Designing a minibinder against a DUF7344 domain protein

The target is a DUF7344 domain-containing protein from Haloprofundus.

Target sequence: MTQYSHKFALKRSRATELTATEYHRLHASKQRRTALDVLESRNPPVDLEELAAAIAARAEGMGTADDEAIDRIALRLHHAHLPMMADLGVIDYDPDVKSVEFCPRRSDSRTT

Starting binder: MSEEERKIIEEFKEILKELKKDFKEDYKEAMKRGDPISAEEWERFRKEDHNWLKEELKEALKAQ

The predicted pose of the binder on its target:
């Protein structure tokens, strides 16, 4: 019997619902839940700094957050939360431009 | 090691500390509200977040 190599996995179902495990992982973090709320309330794209400032303000109950708090949230978003959320297919994050798009959940955008 | 690499590593250490704090608070909140996420799932999420940050550090160092 031969072992075949499988070096390619199609990115399927991203345009469909998250699995229960994916949903739980996405929503386990308060910062990720807050980020989703912000993204849904604003017109994309949203800058990383805007997103971080909005998250910081909500954490402090509508008070002004200082720049250090915003910067710390932005670093966590940039290096951890946004890449993970993009991997789940719920956002599109451009780390060079530092902008976030709400990733469409619609089915394939085929040319028809 | 270069000064740029040293700065990147220090930045990632701070991010890891903040993520560990966030994880502890998220876990406490979930336990209080009876979240259906099991202890095994929480441990998997913790490991995945840590691994994700390690991969990001590798990529940041390669860009040097």
């Amino acid at each position: 019997m031969t072992q075949y190599s499988h070096k390619f996995a199609l990115k399927r179902s991203r345009a469909t619902e998250l699995t229960a495990t994916e949903y739980h992982r996405l929503h386990a973090s308060k910062q990720r839940r807050t980020a989703l709320d912000v993204l849904e309330s604003r017109n994309p794209p949203v800058d990383l700094e805007e997103l971080a400032a909005a998250i910081a303000a909500r954490a402090e109950g509508m008070g002004t957050a200082d720049d250090e708090a915003i910067d710390r949230i932005a670093l966590r978003l940039h290096h951890a939360h946004l890449p993970m959320m993009a991997d789940l297919g719920v956002i599109d994050y451009d780390p060079d431009v530092k902008s976030v798009e709400f990733c469409p959940r619609r089915s394939d955008s085929r040319t028809t | 090691m270069s000064e740029e690499e040293r700065k990147i590593i220090e930045e990632f250490k701070e991010i890891l500390k903040e993520l560990k704090k966030d994880f502890k608070e998220d876990y406490k909140e979930a336990m209080k509200r009876g979240d259906p996420i099991s202890a095994e799932e929480w441990e998997r999420f913790r490991k995945e977040d840590h691994n994700w940050l390690k991969e990001e550090l590798k990529e940041a160092l390669k860009a040097q």

All structures and outcomes here are computed predictions, untested by experiment.

Q: The binder's Glu11 rests on target Leu75, Ile15 on target Leu75, Arg76 and His79, and Asp26 touches target Ser29 and hydrogen-bonds to the Lys30 backbone. Is predicted binding better after E11Y/I15N/D26H, or not?

A: It is worse, and the mutant has no reliable placement on the target. Polar asparagine may suit the packed position 15 poorly, but the three substitutions cannot be separated.

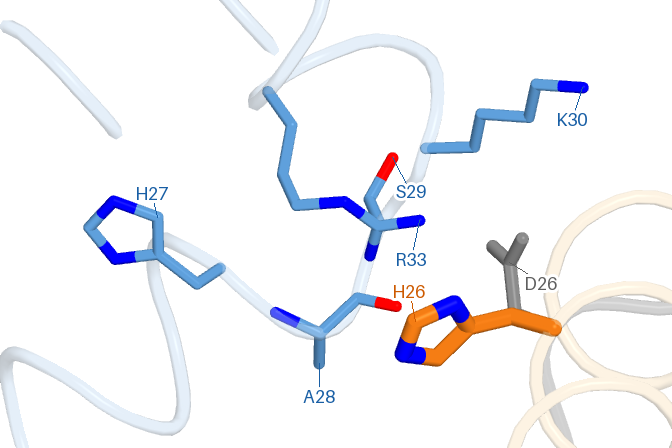
D26H, overlaid on the earlier pose near target Ser29 and Lys30, with the old side chain gray, the new one orange and target residues blue. In every panel, a dashed line is a polar contact in that particular model; the text goes by what most predictions agree on, which may be fewer bonds.

Q: The binder's Phe12 lies against target His79. Is the binder expected to attach better after F12L?

A: No, it is predicted to attach less well, with no dependable pose. Leucine is also hydrophobic, so the histidine probably favors the size or flat face of an aromatic ring.

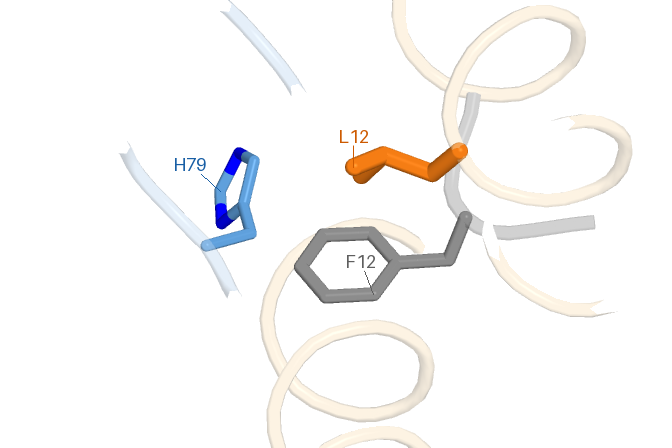
F12L beside target His79.

Q: The binder's loop residue Ile37 touches target His24, Phe45 covers target His24, Arg25 and Ala28, and Glu48 forms a salt bridge with that arginine. Does I37T/F45K/E48Y raise predicted binding?

A: No, it falls, and the docking becomes uncertain. Adding a lysine and removing an acid beside target Arg25 may create repulsion, though no substitution is isolated.

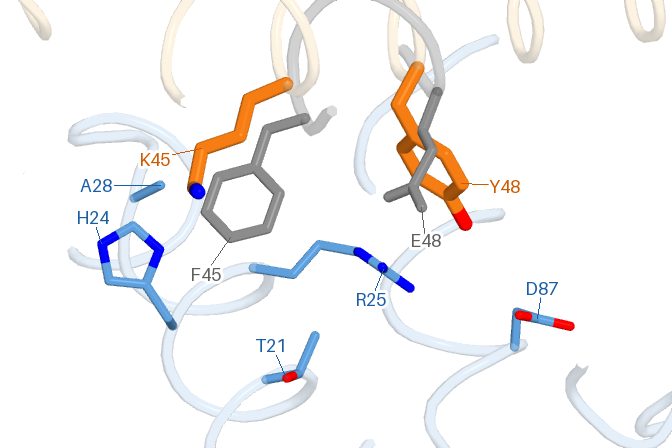
F45K/E48Y near target His24, Arg25 and Ala28.

Q: The binder's Glu18 packs and pairs with target Arg76, while Phe45 and Glu48 sit against target Arg25. Is modelled binding better after E18D/F45I/E48A, or not?

A: Better, yes, and this mutant becomes the running best. Asp18 pairs with target Arg72 while still touching Arg76, and Ile45 rests on target Arg25 and Ala28. Ala48 only grazes that arginine, and binder Asp49 loses its salt bridge to it. Smaller side chains may let the helices settle more comfortably, but the contacts do not clearly explain the gain.

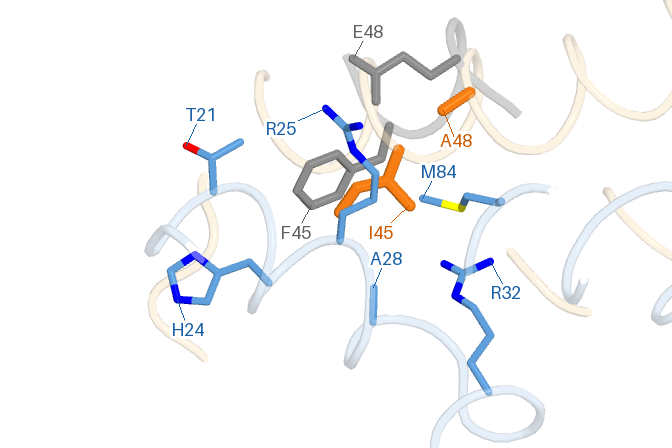
F45I/E48A near target His24, Arg25 and Ala28.

Q: The binder's Ile15 nestles among target Leu75, Arg76 and His79. Would I15Q be expected to make it attach better?

A: No, predicted attachment is far weaker, and no convincing complex emerges. This substitution stands alone, suggesting that the site needs a hydrophobic side chain and cannot repay the cost of burying a polar amide.

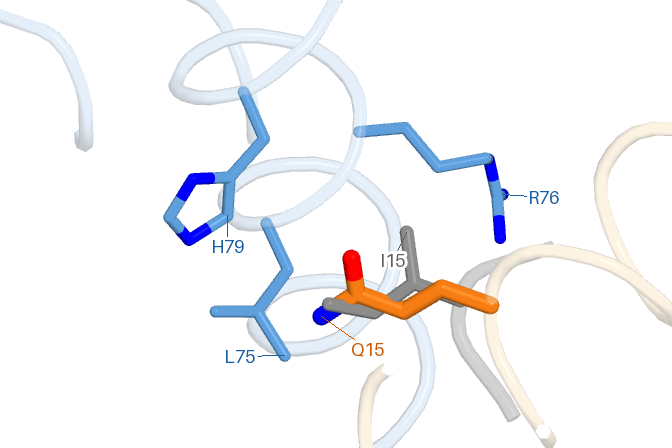
I15Q, overlaid on the earlier pose, with target Leu75, Arg76 and His79.

Q: In the binder's second helix, Trp52 contacts target Ala80, Pro83, Met84 and Asp87. Does W52F raise predicted binding?

A: Yes, by a large margin, making this the running best. Phe52 keeps all those contacts except Ala80. Binder Asp49 regains its salt bridge to target Arg25 and touches Met84, and the backbone of binder Ala48 hydrogen-bonds to the same arginine. The smaller ring probably lets this helix seat more closely.

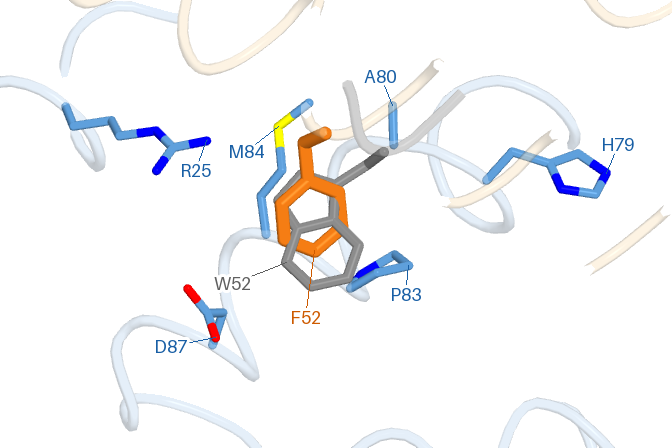
W52F among target Ala80, Pro83, Met84 and Asp87.

Q: The binder's Leu19 leans on target Arg76 and Ala80, and Glu41 packs against and hydrogen-bonds to target His24. Is computed binding better after L19H/E41K, or not?

A: It is far worse, with no trustworthy pose. Histidine makes a packing position more polar, and lysine reverses a charge facing a largely basic surface. Either could be responsible.

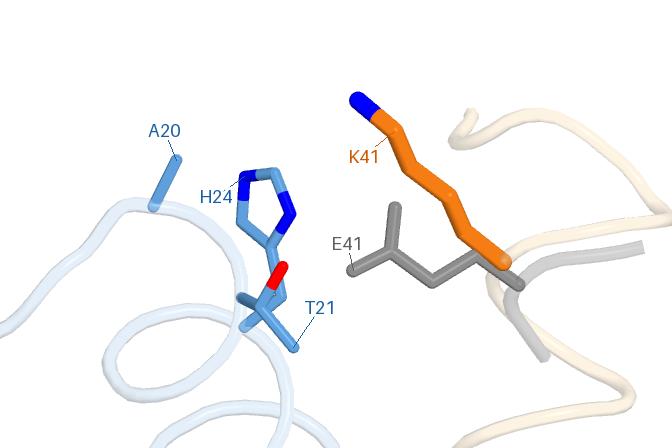
E41K, overlaid on the earlier pose, near target Thr21 and His24.

Q: The binder's Asp49 bridges target Arg25 and Arg32 and touches Met84, while Leu19 meets target Arg76 and Ala80. Is the binder expected to attach better after L19D/D49N?

A: No, it is predicted to attach much less well. Asp19 forms a salt bridge with target Arg76, but neutral Asn49 keeps only the Met84 contact. Binder Ala48 loses its backbone hydrogen bond, and binder Leu53 shifts from target His79 to Ala80. One new ion pair apparently cannot replace two others plus the leucine's packing.

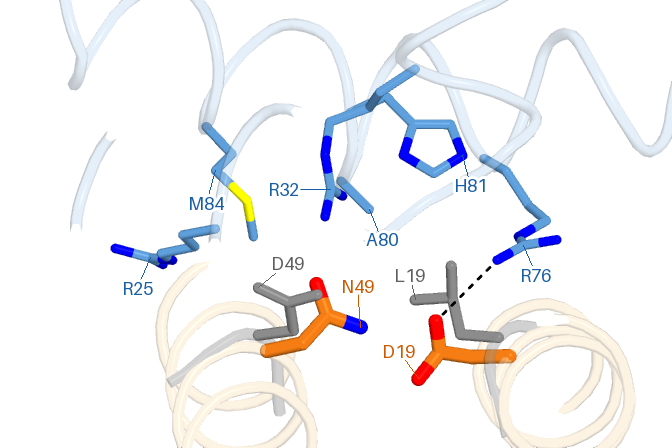
L19D/D49N with target Arg25, Arg32, Arg76 and Met84.

Q: The binder's Glu14 pairs with target Arg72, Ile15 touches target Leu75, Arg76 and His79, and Ile45 touches target His24, Arg25 and Ala28. Does E14D/I15L/I45V raise predicted binding?

A: No, it drops sharply. Asp14 has no lasting partner, Leu15 misses target Leu75, and binder Leu53 leaves target His79. Val45 keeps its neighbors, and binder Trp42 gains a contact with target His24. Even conservative substitutions alter reach and shape, which may matter here, though the blame cannot be divided.

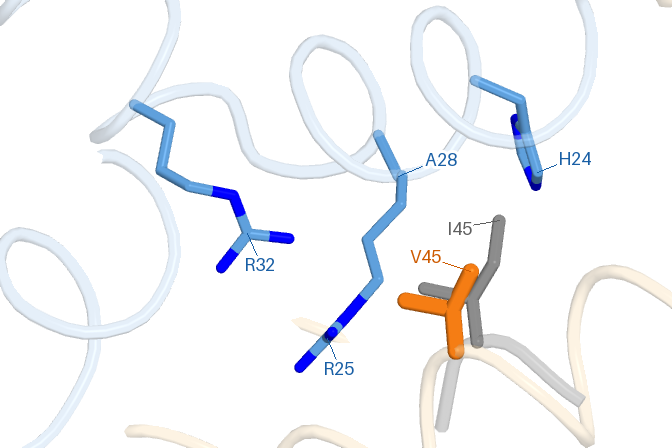
I45V beside target His24, Arg25 and Ala28.

Q: The binder's Phe52 sits on target Pro83, Met84 and Asp87, and Ile45 on target His24, Arg25 and Ala28. Is modelled binding better after I45L/F52L, or not?

A: It is much worse, and the binder's placement is unresolved. Both positions stay hydrophobic, so the lost ring or the shifted branch point is the likely cause.

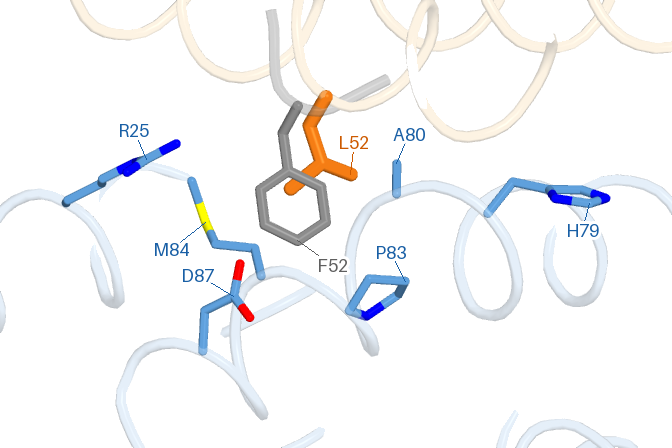
F52L near target Pro83, Met84 and Asp87.

Q: The binder's Leu19 touches target Arg76 and Ala80, Asp49 pairs with target Arg25 and Arg32, and Phe52 covers target Pro83 and Met84. Would L19F/D49N/F52V be expected to improve attachment?

A: No, predicted attachment is far poorer, without a credible pose. Added bulk at 19, the missing charge at 49 and the much smaller side chain at 52 could each contribute.

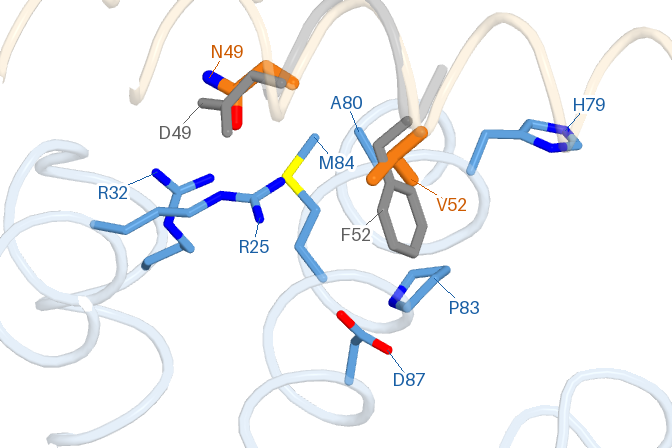
D49N/F52V, overlaid on the earlier pose, with target Arg25, Arg32, Pro83 and Met84.

Q: The binder's Glu41 touches target His24 and shares a hydrogen bond with it. Does E41G raise predicted binding?

A: No, it falls steeply. Gly41 makes no stable contact with the target. The histidine interaction probably matters, although glycine may also loosen the binder's helix.

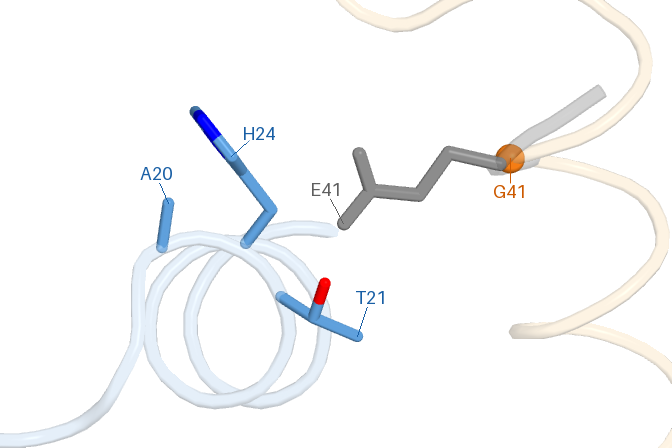
E41G near target Thr21 and His24.

Q: The binder's Ile15 contacts target Leu75, Arg76 and His79, Glu41 holds target His24, and Asp49 bridges target Arg25 and Arg32. Is computed binding better after I15V/E41K/D49F, or not?

A: It is far worse, and no pose can be relied on. Removing two acids that face basic residues is a plausible cause, leaving the valine's own effect unknown.

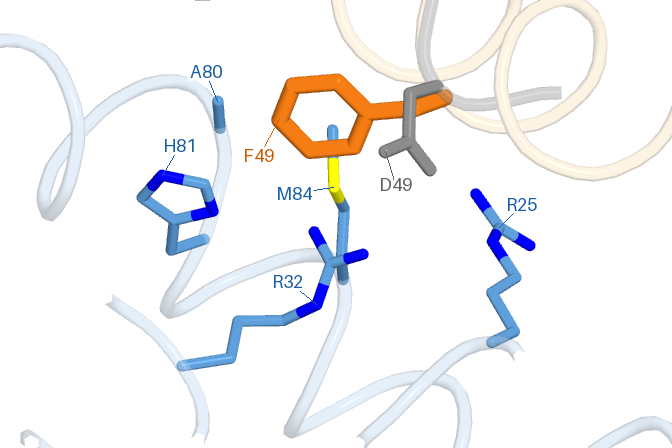
D49F, overlaid on the earlier pose, near target Arg25, Arg32 and Met84.

Q: The binder's Leu53 rests against target His79. Is the binder expected to attach better after L53Q?

A: No, it is predicted to attach less well. Gln53 hydrogen-bonds to the backbone of target His79 and touches Ala80. That bond seemingly does not compensate for the leucine's hydrophobic packing.

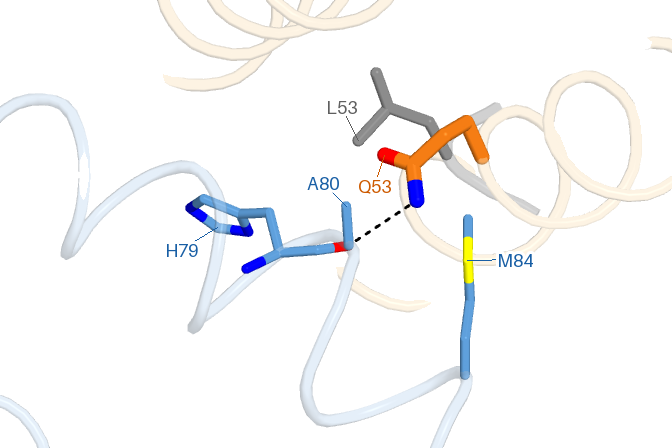
L53Q beside target His79 and Ala80.

Q: The binder's Glu56 only brushes target His79 and Pro83, while Ile15 sits among target Leu75, Arg76 and His79. Does I15V/E56R raise predicted binding?

A: Yes, it goes up, and this mutant becomes the running best. Val15 keeps all three contacts, Arg56 lies against target Pro83, and binder Glu11 gains a hydrogen bond to target His79. Valine keeps isoleucine's branching near the backbone, and arginine's long chain may add packing, but neither can be credited alone. Valine's compatibility here suggests that the earlier I15V/E41K/D49F mutant suffered from its other substitutions.

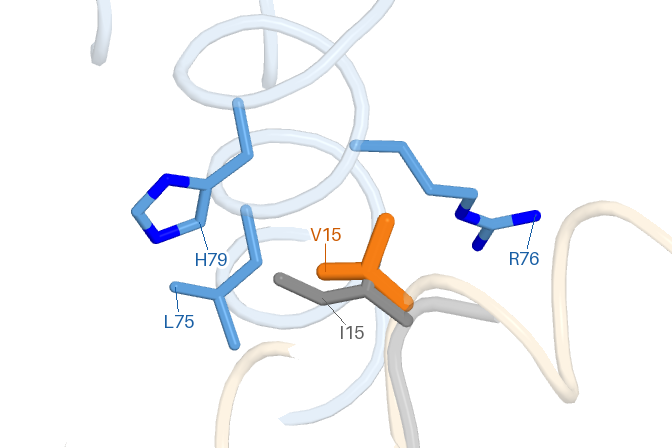
I15V among target Leu75, Arg76 and His79.

Q: The binder's Lys54, in the second helix, has no persistent contact with the target. Is modelled binding better after K54L, or not?

A: It is about the same, so the running best stands. Leu54 also stays clear of the target, which probably explains the lack of effect.

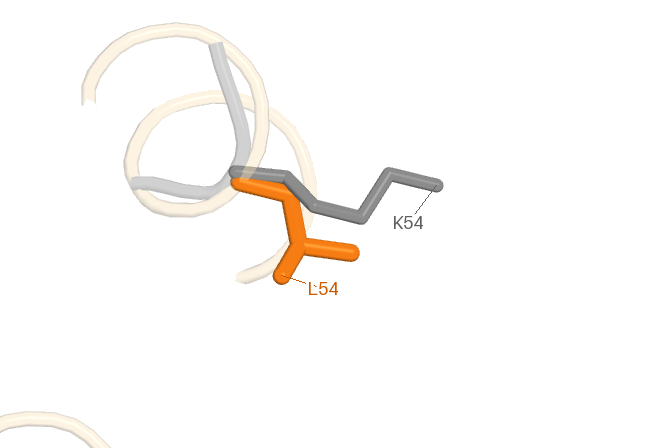
K54L, with no target residue close enough to be drawn.

The best design overall carries I15V/E18D/F45I/E48A/W52F/E56R. It has a confidently modelled interface and is predicted to bind far better than the starting binder.

Final binder: MSEEERKIIEEFKEVLKDLKKDFKEDYKEAMKRGDPISAEEWERIRKADHNFLKERLKEALKAQ

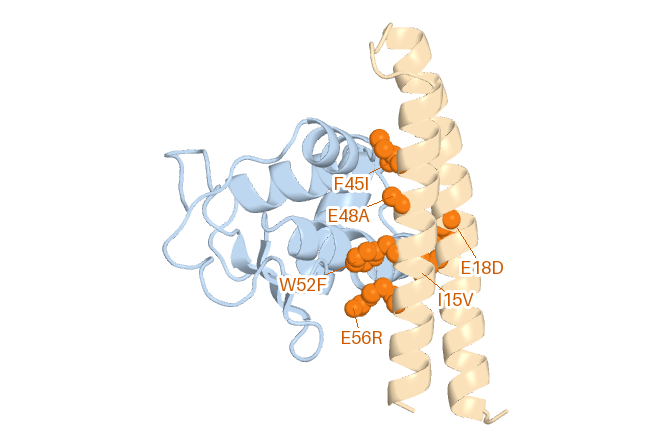
The whole final complex, with the target pale blue, the binder pale orange and side chains that differ from the start as orange spheres.

The predictions favor acids facing this target's basic residues. The binder's Glu14, Asp18 and Asp22 engage target Arg72 and Arg76, Asp49 bridges target Arg25 and Arg32, and Glu41 holds target His24. Of these, only Glu41 was changed alone.

They also favor hydrophobic side chains of particular shapes. On the binder, that means phenylalanine at 12 and leucine at 53 against target His79, valine or isoleucine at 15 beside target Leu75, and leucine at 19 on target Arg76. Isoleucine at 45 suits target Ala28 and its neighbors, and phenylalanine at 52, clearly preferred to tryptophan, covers target Pro83 and Met84. The preferences at 19 and 45 rest only on combined substitutions.

The predictions argue against polar replacements at these packing positions, giving up the aromatic rings at 12 and 52, and neutralizing or reversing the acids at 41 and 49. An added hydrogen bond or salt bridge is no guarantee of better predicted binding when it displaces good packing.